The target is a Fur family transcriptional regulator from Gammaproteobacteria.

Target sequence: MIKSMDGKAIQGQHNHRGCVDHALQTAEQICLKKDVRLTAIRRRVLELICANHKAIGAYELLDLFRVQDPKAKPVTIYRALDFLMAVGLVHKIESLNAFIGCLQAETQHKSAILICDQCKNAYEIDATSVYDSIFALSEAVQFRPQYLTLELHGLCASCSKV

Starting binder sequence: QREERKDRIQFYYLERFLERIERNGGSEEARREFEEFLDLLDALEDDDSMSDEEYEEALREFFRRLQ

Predicted complex (target, then binder):
Amino acid sequence: MIKSMDGKAIQGQHNHRGCVDHALQTAEQICLKKDVRLTAIRRRVLELICANHKAIGAYELLDLFRVQDPKAKPVTIYRALDFLMAVGLVHKIESLNAFIGCLQAETQHKSAILICDQCKNAYEIDATSVYDSIFALSEAVQFRPQYLTLELHGLCASCSKV
Amino acid sequence: QREERKDRIQFYYLERFLERIERNGGSEEARREFEEFLDLLDALEDDDSMSDEEYEEALREFFRRLQ
Repeated sequence: MIKSMDGKAIQGQHNHRGCVDHALQTAEQICLKKDVRLTAIRRRVLELICANHKAIGAYELLDLFRVQDPKAKPVTIYRALDFLMAVGLVHKIESLNAFIGCLQAETQHKSAILICDQCKNAYEIDATSVYDSIFALSEAVQFRPQYLTLELHGLCASCSKV
Repeated sequence: QREERKDRIQFYYLERFLERIERNGGSEEARREFEEFLDLLDALEDDDSMSDEEYEEALREFFRRLQ
């Protein structure tokens, strides 16, 4: 019963720099494949979004971006966000009005976002079967969906302890 | 001072435009409207004589026409 002492505790926590590097590598591959440019501004905005597991709002994102570019405006951030969302690298969390990086942008699965209301960490899970079921139900009543988002609010394991 | 208020006004409308694009499935019409709004923002940034209230009214009127 010493698994947790074998360095597992460190590996149980996400390496933020490793997650950022993976997101940036994924972004380079996606942009190359789609023949679009990952400009320096777009890359930096993605980097800032992926620096944590927490969702980040546009105000905070601009404040962080202005550390290196004091002249940046909200439109600077939103142009980048629009691009990053269109290529699937960033998700908007509607209930928080905040943004997260998509760790599984290379795959063709549909995700649900789990949000801890206490620590504000966000998690992505594969929800393809749930999307398929909802679309089938909507088709049965001849409803034509234009978009669907699945967001669950709750408490993560750490925040739900007694 | 004046730049901080313009930031808040920009955030408000840019956020609503992004919501509009997403809720329309990223339609070309919604994206074209967004591009027109960005052109408006660029034009207004060159007008230093405009008060914050006039700035906000210009953005509000543009957005109202889309409704």

Every structure and binding effect described here was computed, not measured.

The first round made two replacements in the binder's first helix, R8I and L18Q. R8 only grazed target Y59, while L18 lay against target Y78, D82 and M85. With both introduced, predicted binding held about steady, so the starting design remained the current lead. I8 found no lasting partner. Q18 kept Y78 and M85 and hydrogen-bonded to target K92, suggesting that this spot could accommodate a polar tip.

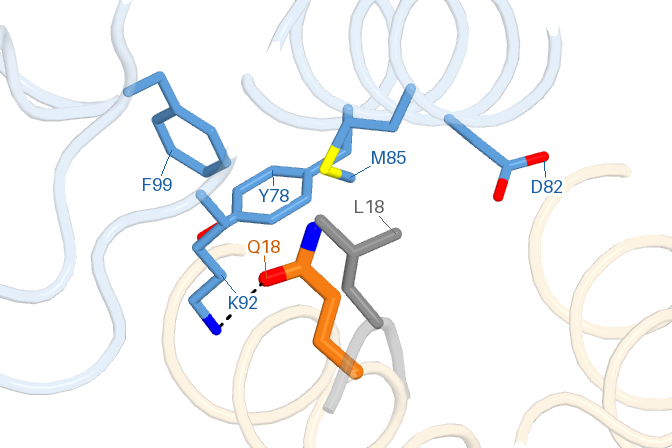
L18Q near target Y78, D82, M85, K92 and F99, with the old side chain gray, the new one orange and target residues blue. Here and below, any dashes link polar atoms that lie close in one sampled model; a bond that most other predictions lack is treated as absent in the text.

Round two paired R8I with F34H, in the second helix, where F34 rested against target D82. This variant showed far weaker predicted binding and was dropped. It could not be placed reliably on the target. Since R8I had been tolerated before, suspicion fell on the smaller, more polar histidine.

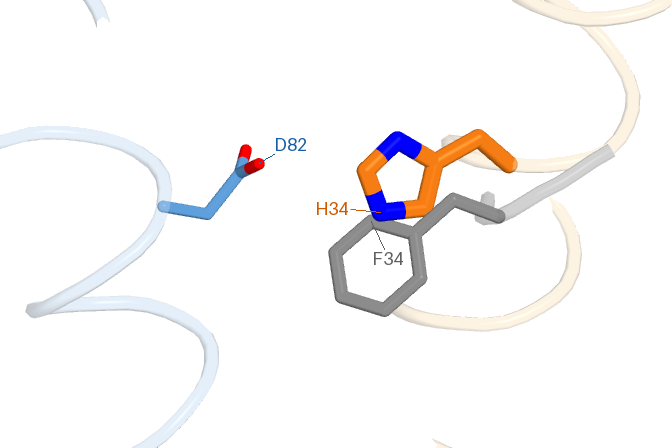
F34H beside target D82.

Next came E3S and F11M. Binder E3 formed a salt bridge with target K73, and F11 nestled among target A58, Y59, L62, P74 and Y78. The pair was classed as roughly neutral for predicted affinity, and the lead stayed. S3 lost the bridge, but binder E45 picked up K73. M11 kept all but L62, so a flexible hydrophobic chain seemed a fair substitute for the ring.

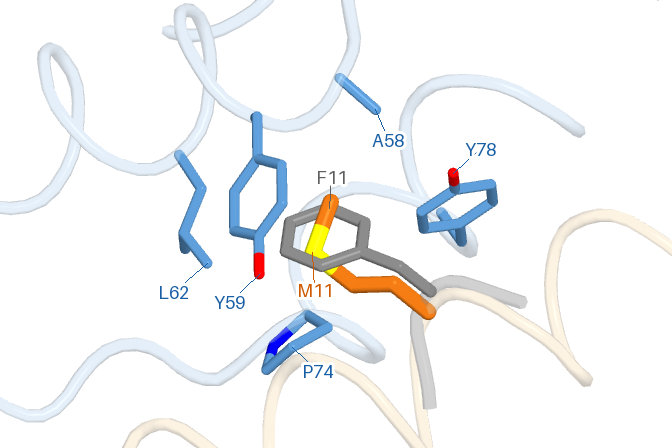
F11M among target A58, Y59, L62, P74 and Y78.

Round four tried D7R and L38F. Binder D7 formed a salt bridge with target R66 and touched P74, while L38 leaned on target R79. Per the model, the pair probably lowered affinity, and it was set aside. R7 reached target D63 but put a positive charge beside R66, a plausible source of repulsion. F38 added contact with target V75, though any benefit could not be separated from the charge reversal.

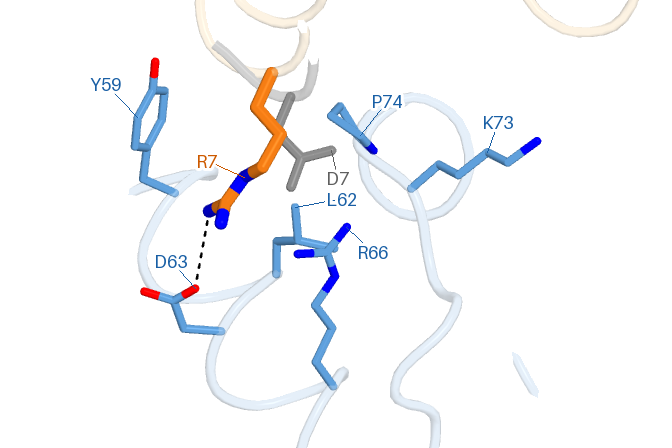
D7R with target Y59, L62, D63, R66, K73 and P74.

E15L and R23F followed. Binder E15 touched target Y78 and hydrogen-bonded to N97, whereas R23 just brushed target Y147. Together they amounted to a large downgrade in predicted binding and were discarded. No dependable bound structure emerged. Leucine cannot make glutamate's side-chain hydrogen bond, which may have mattered, but R23F could also have contributed.

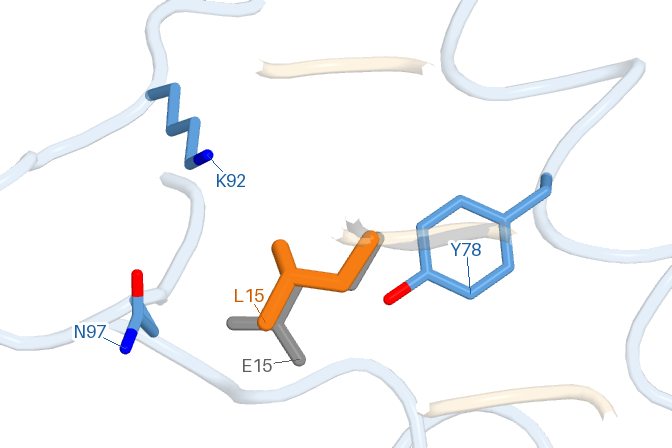
E15L near target Y78, K92 and N97.

Round six combined L14F and D42S. Binder L14 sat against target P74, V75 and Y78, and D42 formed a salt bridge with target R79. These replacements were expected to weaken the complex, so the lead was unchanged. F14 lost P74, and S42 had no stable partner. A poorly fitting ring, the missing charge pair or both could have been responsible.

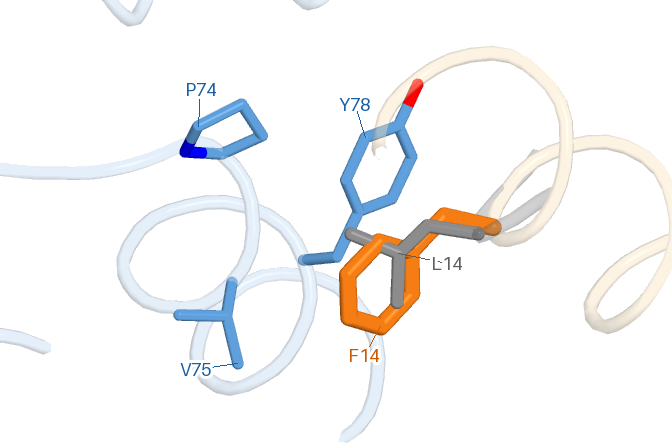
L14F against target P74, V75 and Y78.

Round seven made R8K, at the glancing contact with target Y59, and E15H, at the glutamate touching target Y78 and N97. When they entered the lead, predicted binding declined, and neither was kept. K8 behaved much like arginine. H15 still hydrogen-bonded to N97 but lost Y78 and the negative charge, hinting that the bond alone was not enough.

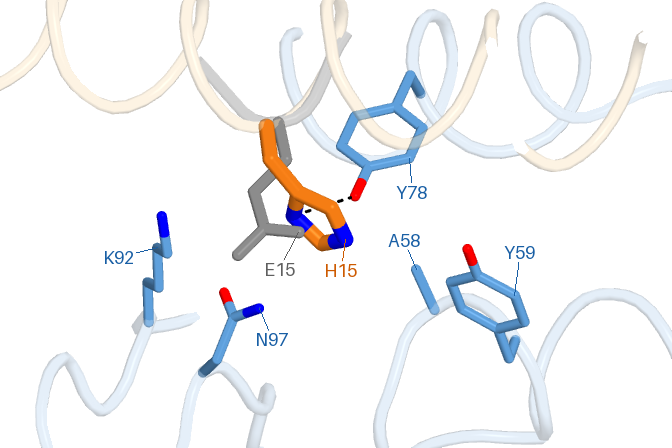
E15H with target A58, Y59, Y78, K92 and N97.

In round eight, D7Y replaced the partner of target R66 and P74, and F34Y added a hydroxyl to the ring beside target D82. The variant showed reduced binding in the prediction and was left behind. Its position on the target was uncertain. Losing the R66 salt bridge again was one possible cause, though the two tyrosines could not be judged separately.

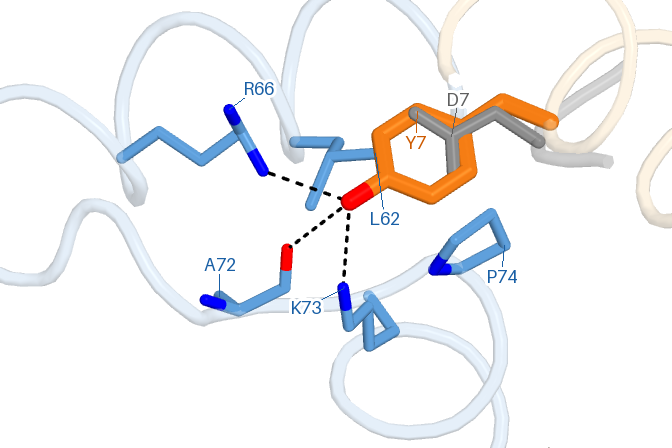
D7Y near target L62, R66, A72, K73 and P74.

Round nine brought E15D and N24S. Binder E15 contacted target Y78 and N97, while N24 had no regular target partner. The prediction classed the pair as affinity-enhancing, and this design became the current lead. D15 gave up N97 and hydrogen-bonded to Y78 while still lying against it, and S24 stayed clear of the target. The shorter acid probably suited the tyrosine better, although an indirect effect of N24S remained possible.

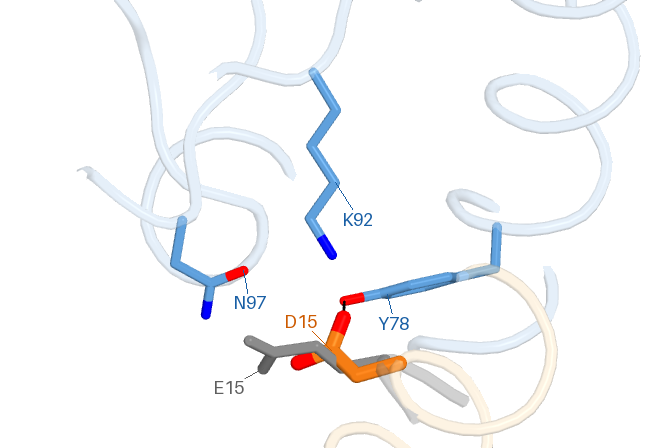
E15D near target Y78, K92 and N97.

Round ten applied D7Q and F34Y to the new lead, altering the salt bridge to target R66 and the contact with target D82. According to the model, affinity probably fell, so the lead held. Q7 kept only a hydrogen bond to R66, and Y34 bonded to the backbone of target Y78. Meanwhile, binder Q10 lost its hydrogen bond to the backbone of target V75, and L14 slipped off V75. The new bonds apparently did not repay those losses and the missing charge.

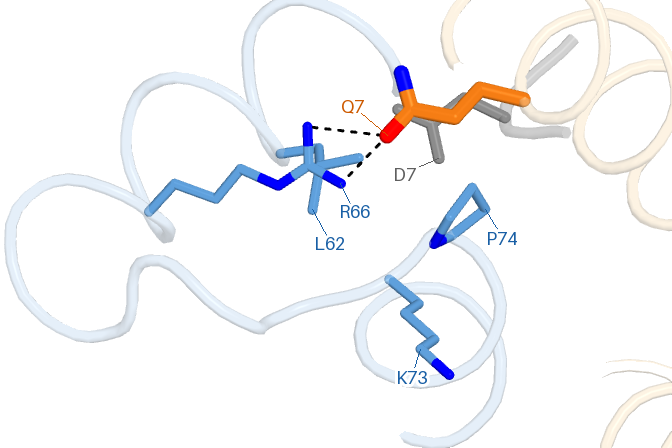
D7Q with target L62, R66, K73 and P74.

L14Q and D42L came next. Binder L14 covered target P74, V75 and Y78, and D42 paired with target R79. The result was a steep downgrade in computed binding, and both were rejected. Q14 retained only Y78, L42 scarcely reached R79, and binder Q10 and L41 lost hold of V75. Binder E35 took over the R79 bridge, so the greater problem may have been a polar amide on a hydrophobic patch.

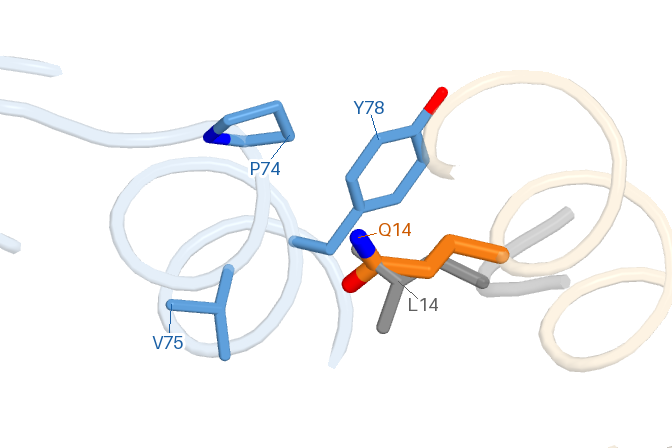
L14Q beside target P74, V75 and Y78.

Round twelve tested D15N and R31L. Binder D15 touched and hydrogen-bonded to target Y78, while R31 formed a salt bridge with target D82. The pair was expected to weaken the complex greatly and was not adopted. N15 kept the hydrogen bond but lost the close packing, and L31 hardly met D82. Leaving that target acid without its positive partner was a likely cost, though removing the charge at position 15 may also have hurt.

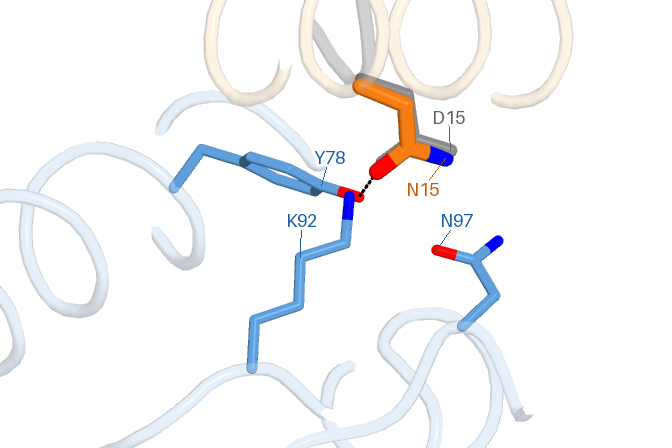
D15N near target Y78, K92 and N97.

Round thirteen made two hydrophobic side chains smaller: L14V, over target P74, V75 and Y78, and F34L, against target D82. With these in place, predicted binding dropped sharply, and the lead stood. The model settled on no trustworthy arrangement. Valine is shorter than leucine and less comfortable in a helix, so it may have filled the patch poorly, but this round alone could not assign blame.

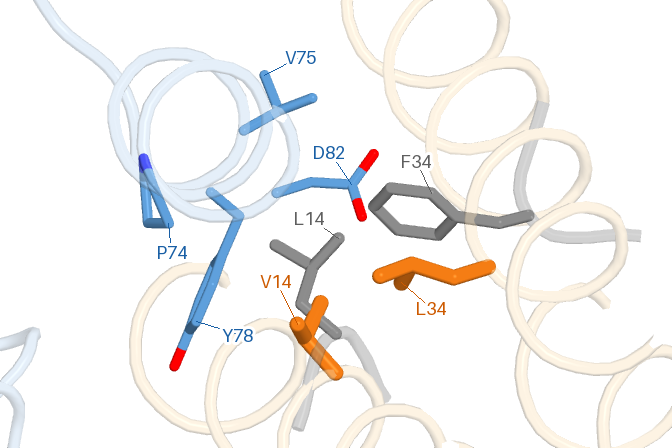
L14V and F34L with target P74, V75, Y78 and D82.

Round fourteen combined F34L and L38F, a turn apart on the second helix, where the old residues touched target D82 and R79, respectively. The variant showed improved predicted binding and became the current lead. L34 kept D82, while F38 spread across target V75, Y78 and R79. The broader hydrophobic contact was a plausible reason, perhaps with the smaller L34 making room. Each had earlier appeared in a losing pair, which pointed toward their partners then, L14V and D7R, or to a need for each other.

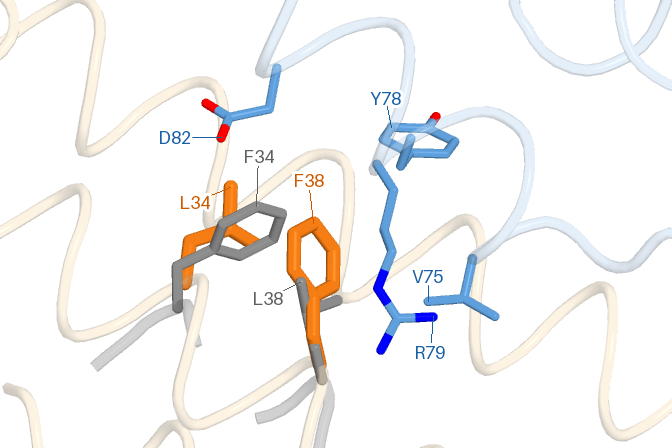
L38F and F34L against target V75, Y78, R79 and D82.

Round fifteen introduced L14R and L18W. Binder L14 lay on target P74, V75 and Y78, and L18 now touched target Y78, M85 and F99. The pair was classed as strongly affinity-reducing in the prediction and went no further. No reliable complex was found. A charge on the hydrophobic patch seemed a likely liability, and the bulky tryptophan may have added crowding.

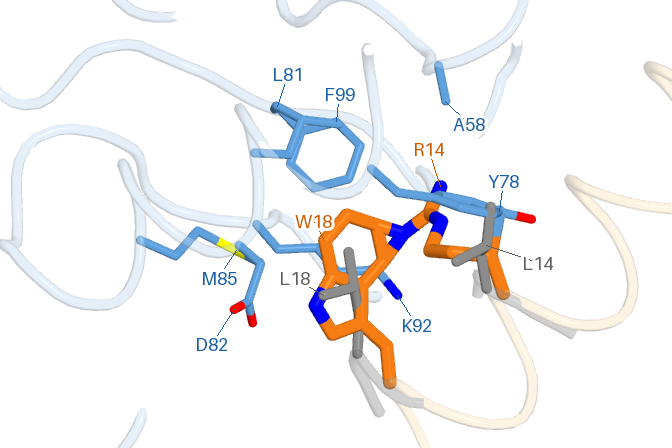
L18W and L14R with target A58, Y78, L81, D82, M85, K92 and F99.

Round sixteen tried L18M, at the same contact with target Y78, M85 and F99, plus E19Q, at a position with no consistent target partner. Per the model, affinity probably changed little, and the lead was retained. M18 traded F99 for target D82, while Q19 remained unengaged. As with glutamine earlier, position 18 seemed to accept a flexible chain of similar size.

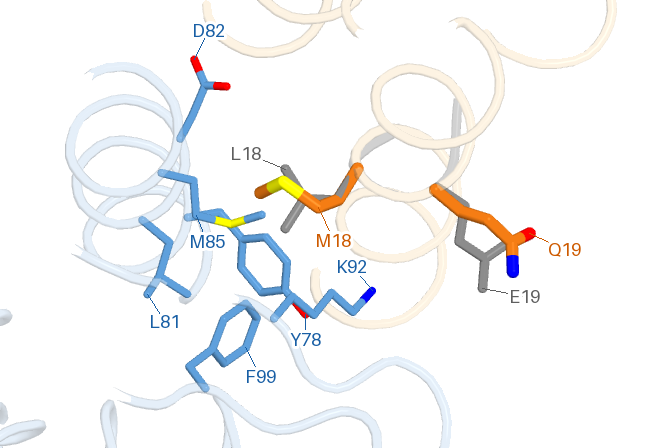
L18M and E19Q with target Y78, L81, D82, M85, K92 and F99.

R8M and F11M followed. Binder R8 skimmed target Y59, and F11 sat among target A58, Y59, L62, P74 and Y78. This was an essentially neutral change for predicted binding, and it was not carried forward. M8 stayed peripheral, and M11 kept all but A58. Methionine again appeared adequate, although binder Q10 and L14 lost their contacts with target V75.

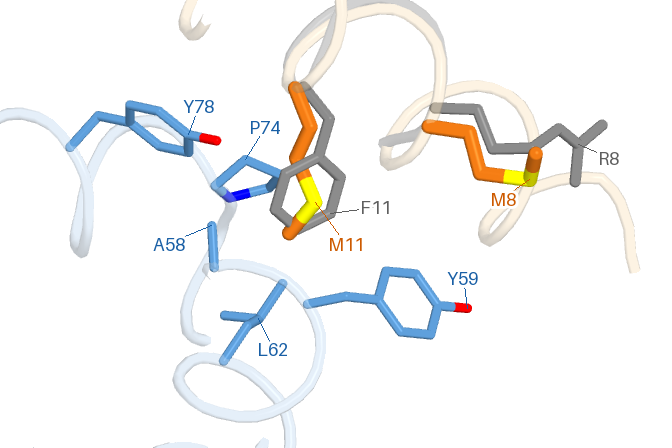
F11M and R8M with target A58, Y59, L62, P74 and Y78.

Round eighteen made L41W and E45V in the second helix, where L41 touched target V75 and E45 lay against target K73. The pair was expected to weaken the complex severely, leaving the lead in place. W41 still met V75, and V45 made only faint contact with K73. Tryptophan's bulk or the loss of an acid near lysine may have mattered, but these modest contact changes did not explain so large a drop.

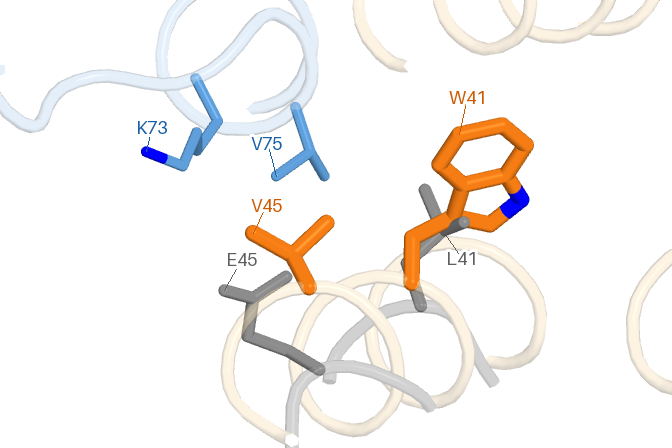
L41W and E45V beside target K73 and V75.

The best design overall came from round fourteen and carried E15D, N24S, F34L and L38F. Its predicted binding was far better than the starting design's, and its interface was modelled with confidence.

Final binder sequence: QREERKDRIQFYYLDRFLERIERSGGSEEARRELEEFFDLLDALEDDDSMSDEEYEEALREFFRRLQ

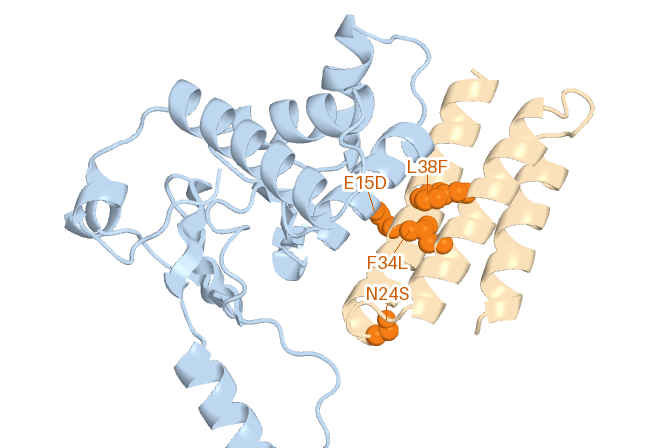
The whole final complex, with the target pale blue, the binder pale orange and side chains that differ from the start as orange spheres.

For this target, the predictions favor a hydrophobic core over its P74, V75 and Y78, built from binder F11, L14, F38 and L41, with L18 and L34 alongside. Leucine looked best at 14, since every variant with a larger, smaller, polar or charged residue there fared worse. Positions 11 and 18 were more forgiving: both accepted methionine, and 18 also took glutamine. Leucine at 34 was favored together with phenylalanine at 38.

Around that core, the predictions favor matched polar partners: binder D7 for target R66, R31 for target D82, D42 for target R79, and a short acid at 15 for target Y78. Binder Q10 adds a hydrogen bond to the target's V75 backbone, and E45 sits by target K73, while positions 3, 8 and 19 appeared to matter little. Because replacements came in pairs, individual effects remain inferences, but the predictions argue against removing the charges at 7, 15, 31 and 42, placing histidine or tyrosine at 34, or putting tryptophan at 18 or 41.